Mutational analysis of an antibody Fv against a DUF7793 protein

The surface covered by the antibody lay around the C-terminal end of a DUF7793 domain-containing protein from Micrococcales. It comprised the last helix and its short tail, a neighbouring strand, part of another helix and several loops, and it offered charged side chains, hydrophobic patches and exposed backbone.

Target sequence: MSEHRTPTSDARGEITGEKFRIWLRPDGVVEIAWAPHVPSGLEDARAVITAMSELTGGRAAPLLVHTTDAGPQDRAARMEFIRRQEVVAAVALVVGNPLSRMMATFFINVSRPDVPIRLFEDEVAAVAWLRGHLV

Starting Fv: VH: EVQLVESGGGLVQPGGSLKLSCAASGFTFSDYRMNWVRQAPGKGLEWVARILTKEAFYDTYYADSVKDRFTISRDDSKNTAYLQMNNLKTEDTAVYYCARDYEEQVASLAYWGQGTLVTVSS VL: QTVVTQEPSLTVSPGGTVTLTCGSSTGAVTGGQQPNWVQQKPGQAPRGLIGSTNTRFSGTPARFSGSLLGGKAALTLSGVQPEDEAEYYCLLRLGTKFVFGGGTKLTVL

Structures and outcomes were all computed rather than measured, with each mutation's effect inferred from the predicted interface. The prefixes H: and L: mark the antibody's heavy and light chains, and residues without a prefix belong to the target. Numbering is sequential along each chain shown and follows no antibody scheme.

In the starting model, the heavy chain covered the target's last helix and tail, from Ala128 to Val135, and the strand bearing Arg118 and Phe120. The light chain met Gly58, Arg59, Glu86, Val88 and the loop from Asp114 to Pro116, and also reached Val135.

1. The mutation H:p.Gln105Arg replaced a CDR-H3 glutamine that only grazed Val135. The model suggested higher affinity than for the starting Fv, and the mutation was carried forward. The arginine made marginal contact with Arg59 and Val135, while H:Glu55 lost its contact with Ala128. These small changes did not explain the gain.

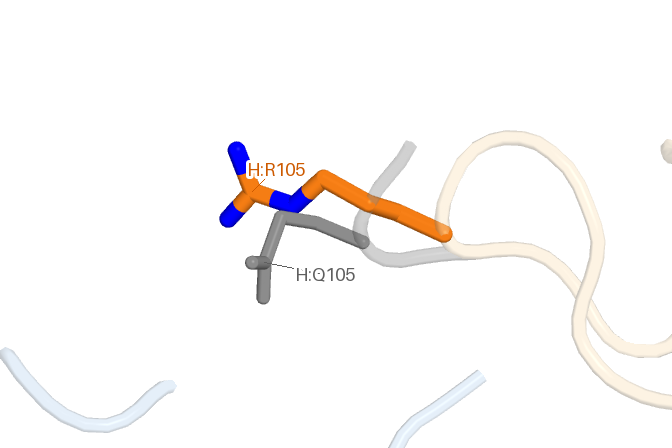
H:p.Gln105Arg, with the old side chain in gray and the new in orange; target residues are blue in the close-ups, but none lay near enough to be drawn here. Here and below, any dashes link polar atoms that lie close in one sampled model; the text follows the consensus of the predictions, so the two can differ.

2. The mutation H:p.Tyr102Phe removed the hydroxyl from a CDR-H3 tyrosine that rested against Leu134. Computationally, this design bound comparably to the best design so far, and the tyrosine was kept. Phenylalanine preserved the Leu134 contact, and H:Glu55 again touched Ala128. The hydroxyl therefore appeared to contribute little beside this hydrophobic target residue.

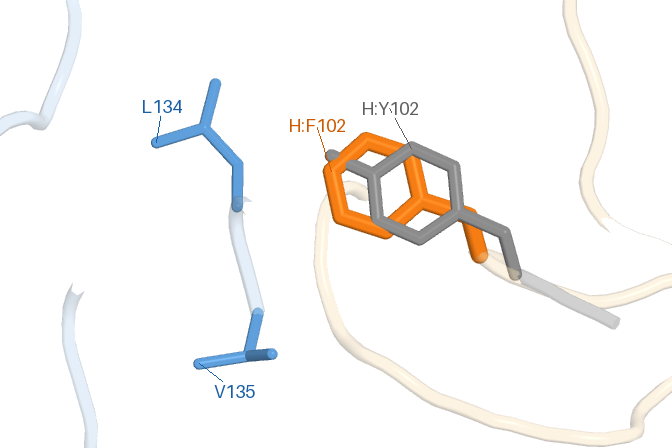
H:p.Tyr102Phe, with target residues Leu134 and Val135.

3. In CDR-H1, H:p.Arg33Tyr replaced an arginine that was hydrogen-bonded to the backbone of Gly132 and Leu134. Binding was expected to be much weaker than in the best design so far, and the mutation was dropped. The model could not place the variant reliably on the target. Arginine carries several hydrogen-bond donors at the end of a flexible chain, an arrangement that a rigid ring with one hydroxyl probably could not reproduce.

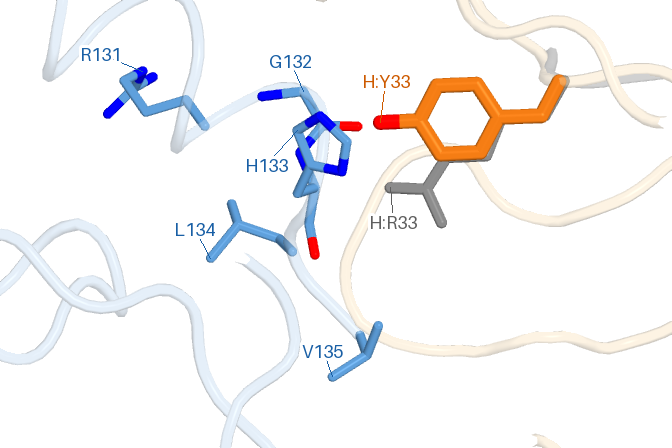
H:p.Arg33Tyr laid onto the earlier design's pose, with target residues Arg131 to Val135.

4. The mutation H:p.Arg33Thr put a small polar residue in place of the same arginine, the partner of Gly132 and Leu134. With this change, predicted binding fell far below that of the best design so far, so arginine was retained. No dependable binding geometry emerged. Threonine can form hydrogen bonds, but it was presumably too short to reach the target's backbone.

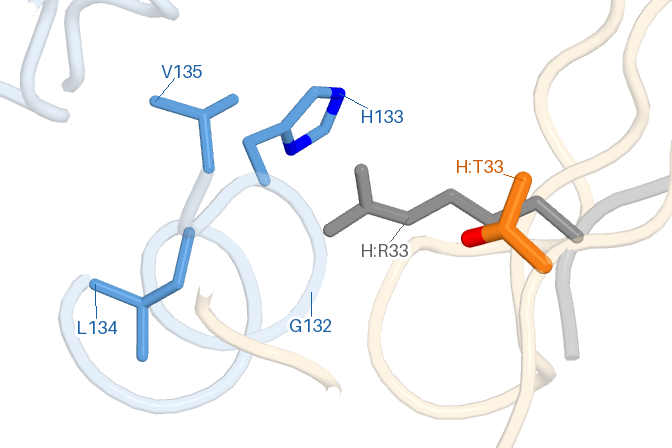
H:p.Arg33Thr, with target residues Gly132 to Val135.

5. In CDR-H2, H:p.Ala56Ser added a hydroxyl to an alanine that sat against Gly132 in the last helix. The mutation was predicted to strongly disfavor complex formation relative to the best design so far and was not kept. The variant's position on the target was uncertain. Glycine has no side chain and allows a close approach, so this spot may have offered neither room nor a hydrogen-bond partner for the hydroxyl.

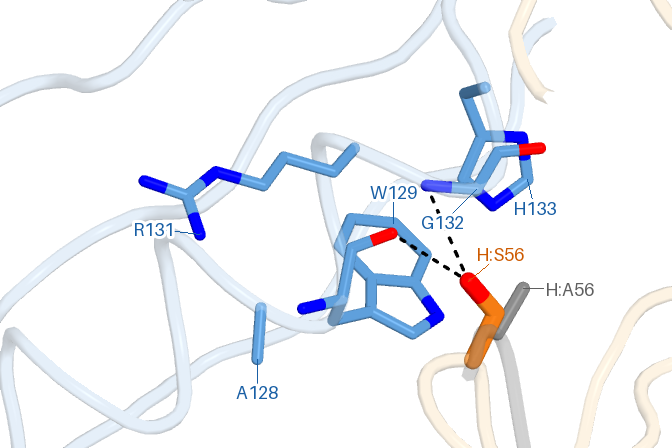
H:p.Ala56Ser, with target residues Ala128, Trp129 and Arg131 to His133.

6. The mutation H:p.Phe57Met changed the adjacent CDR-H2 residue, whose ring lay against Arg118, Phe120 and Trp129. The model suggested higher affinity than for the best design so far, and the mutation was carried forward with H:p.Gln105Arg. Methionine touched the same target residues. Its flexible, unbranched side chain may have fitted this patch between strand and helix more closely while remaining hydrophobic, although the contacts alone did not distinguish the two residues.

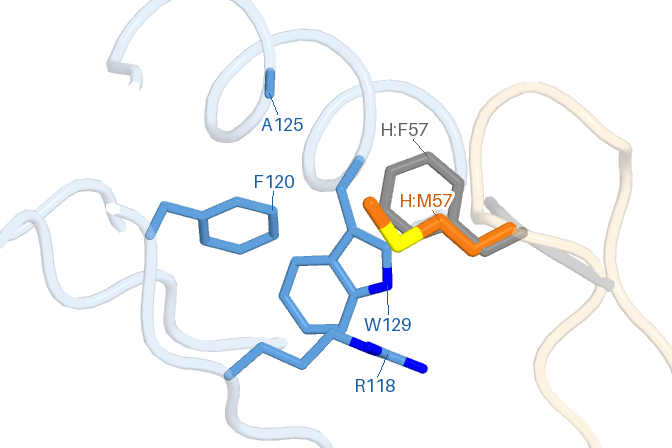
H:p.Phe57Met, with target residues Arg118, Phe120, Ala125 and Trp129.

7. In CDR-L1, L:p.Gly32Asp replaced a glycine whose backbone was hydrogen-bonded to that of Gly58. Computationally, this design bound far less favorably than the best design so far, and glycine was kept. The prediction gave no trustworthy arrangement of the complex. Backbone pairing requires close approach and a particular loop shape, either of which an added side chain could have disturbed. Repulsion from nearby Glu86 was another possibility.

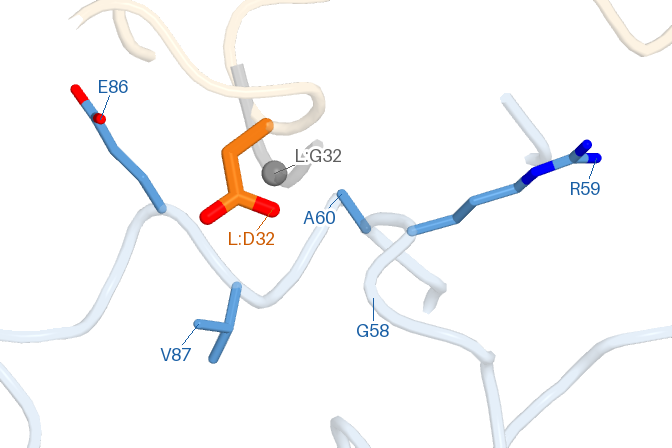
L:p.Gly32Asp, with target residues Gly58 to Ala60, Glu86 and Val87.

8. The mutation H:p.Tyr102Leu replaced the CDR-H3 tyrosine that had earlier touched Leu134 but had no consistent target contact in the best design so far. Binding was expected to weaken greatly, and the mutation was discarded. The variant could not be positioned with confidence, and the contacts did not account for the loss. Since phenylalanine had been tolerated in an earlier background, an aromatic ring here may have helped to hold the loop in shape.

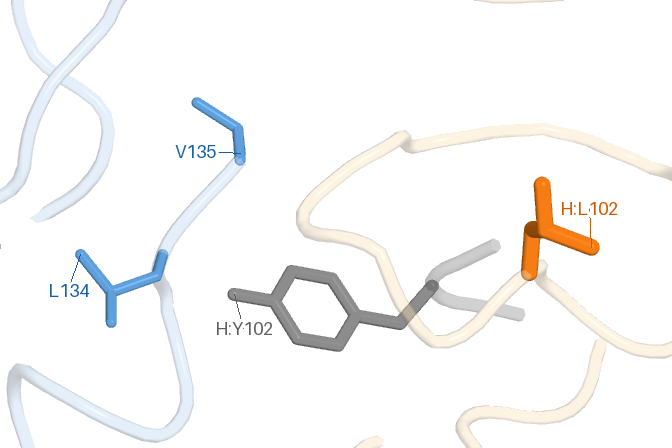
H:p.Tyr102Leu, with target residues Leu134 and Val135.

9. The mutation H:p.Arg33Gln substituted a neutral amide for the CDR-H1 arginine, which at this stage lay against His133 as well as bonding to the backbone of Gly132 and Leu134. With this change, predicted binding went down relative to the best design so far, and arginine stayed. Glutamine kept the hydrogen bond to Gly132 but lost the Leu134 and His133 contacts, and H:Tyr61 also lost contact with His133. The shorter amide apparently did only part of the arginine's work.

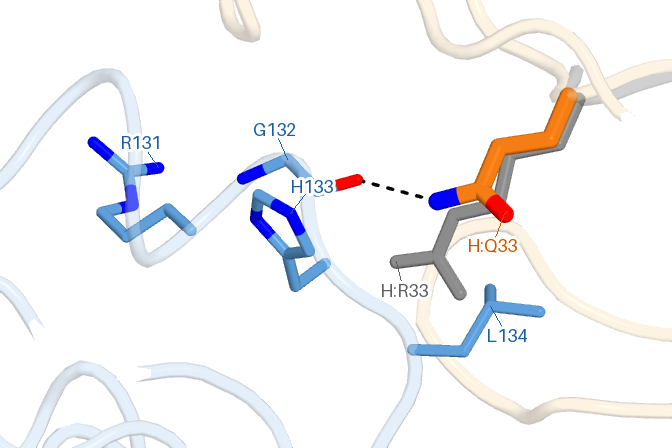
H:p.Arg33Gln, with target residues Arg131 to Leu134.

10. In CDR-L1, L:p.Gln34Trp replaced a glutamine that rested against the terminal Val135. The mutation was predicted to make complex formation much less favorable than in the best design so far and was not retained. No reliable placement was obtained. The large indole ring probably lacked room between the target's tail and the loop carrying Arg59 and Ala60.

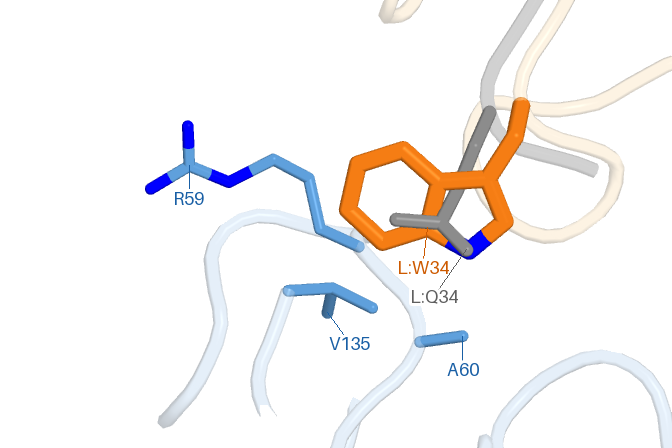
L:p.Gln34Trp, with target residues Arg59, Ala60 and Val135.

11. The mutation H:p.Ala56Val introduced a branched hydrophobic side chain where alanine met Gly132. The model suggested far lower affinity than for the best design so far, and alanine was kept. The bound arrangement was unresolved. Because polar serine and nonpolar valine both fared poorly, limited space against the helix was a simpler explanation than polarity.

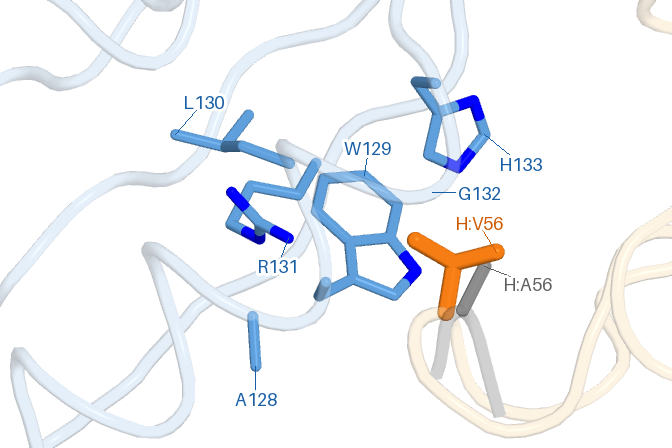
H:p.Ala56Val laid onto the earlier design's pose, with target residues Ala128 to His133.

12. The mutation H:p.Arg33Lys exchanged one basic residue for another at the position that contacted His133 and the backbone of Gly132 and Leu134. Computationally, this design bound much less favorably than the best design so far, and it was set aside. The model did not settle on a credible complex. Positive charge alone thus seemed insufficient, perhaps because lysine's compact amino group could not span separate backbone sites as the broad, flat guanidinium group did.

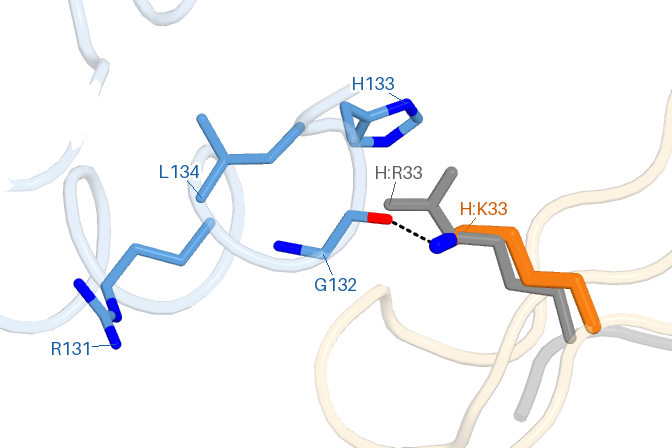
H:p.Arg33Lys, with target residues Arg131 to Leu134.

13. In CDR-L1, L:p.Gln33His replaced a glutamine that lay against the helical residue Glu86. Binding was expected to be much stronger than in the best design so far, and the mutation joined the two already carried forward. Histidine kept the Glu86 contact, and nearby L:Thr30 gained a hydrogen bond to the same glutamate. The more rigid imidazole ring may have settled the loop in a position that let both residues engage Glu86.

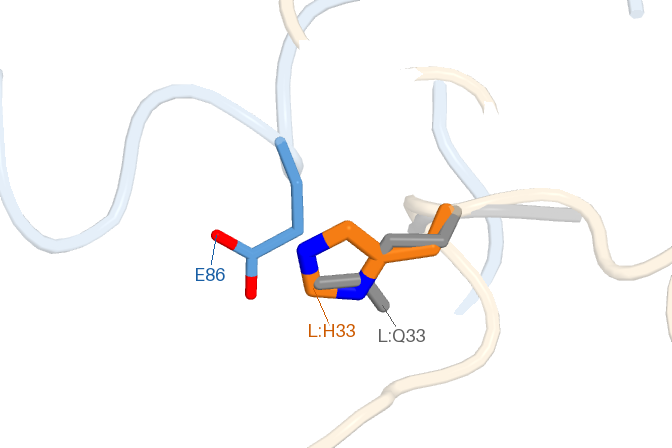
L:p.Gln33His, with target residue Glu86.

14. The mutation H:p.Arg33Glu reversed the charge of the residue that bonded to the backbone of Gly132 and Leu134. With this change, predicted binding dropped far below that of the best design so far, and arginine was again retained. The variant had no well-defined position on the target. A carboxylate cannot donate hydrogen bonds to backbone carbonyls and would probably have been repelled by them.

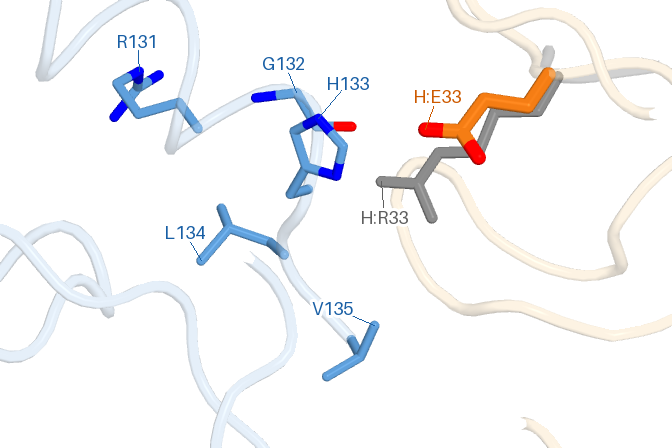
H:p.Arg33Glu laid onto the earlier design's pose, with target residues Arg131 to Val135.

The best design overall was design 13, which combined H:p.Gln105Arg, H:p.Phe57Met and L:p.Gln33His. Its interface was modelled with confidence, and its predicted binding was far better than that of the starting Fv.

Final Fv: VH: EVQLVESGGGLVQPGGSLKLSCAASGFTFSDYRMNWVRQAPGKGLEWVARILTKEAMYDTYYADSVKDRFTISRDDSKNTAYLQMNNLKTEDTAVYYCARDYEERVASLAYWGQGTLVTVSS VL: QTVVTQEPSLTVSPGGTVTLTCGSSTGAVTGGHQPNWVQQKPGQAPRGLIGSTNTRFSGTPARFSGSLLGGKAALTLSGVQPEDEAEYYCLLRLGTKFVFGGGTKLTVL

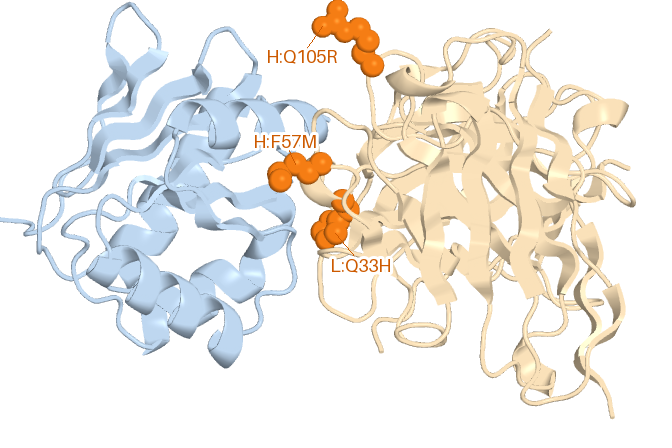
The whole final complex, with the target in pale blue, the antibody in pale orange and the side chains that differ from the start as orange spheres.

Taken together, the predictions favored a binder that engaged the exposed backbone at the end of the target's last helix and fitted closely against it. This called for the long, multiple-donor side chain of H:Arg33 at Gly132 and Leu134. Glutamine was a partial substitute, whereas lysine, threonine, tyrosine and glutamate were all far poorer. The predictions also favored very small residues at two points of close approach, H:Ala56 against Gly132 and L:Gly32 against Gly58.

Elsewhere, they preferred flexible, hydrophobic H:Met57 over phenylalanine on the patch formed by Arg118, Phe120 and Trp129, and L:His33 over glutamine beside Glu86. An aromatic ring suited H:102, with or without a hydroxyl, and arginine was preferred at H:105 for reasons the contacts left open. The final model also retained salt bridges from H:Glu55 to Arg131 and from H:Asp59 to Arg118, hydrogen bonds from L:Arg93 and L:Thr96 to the target's backbone, and packing of H:Leu52 and H:Tyr61 against His133, although none of these positions was varied. The changes to avoid, according to the predictions, were replacing H:Arg33, enlarging H:Ala56, placing aspartate at L:32, removing the ring at H:102, and putting a side chain as bulky as tryptophan at L:34 beside Val135.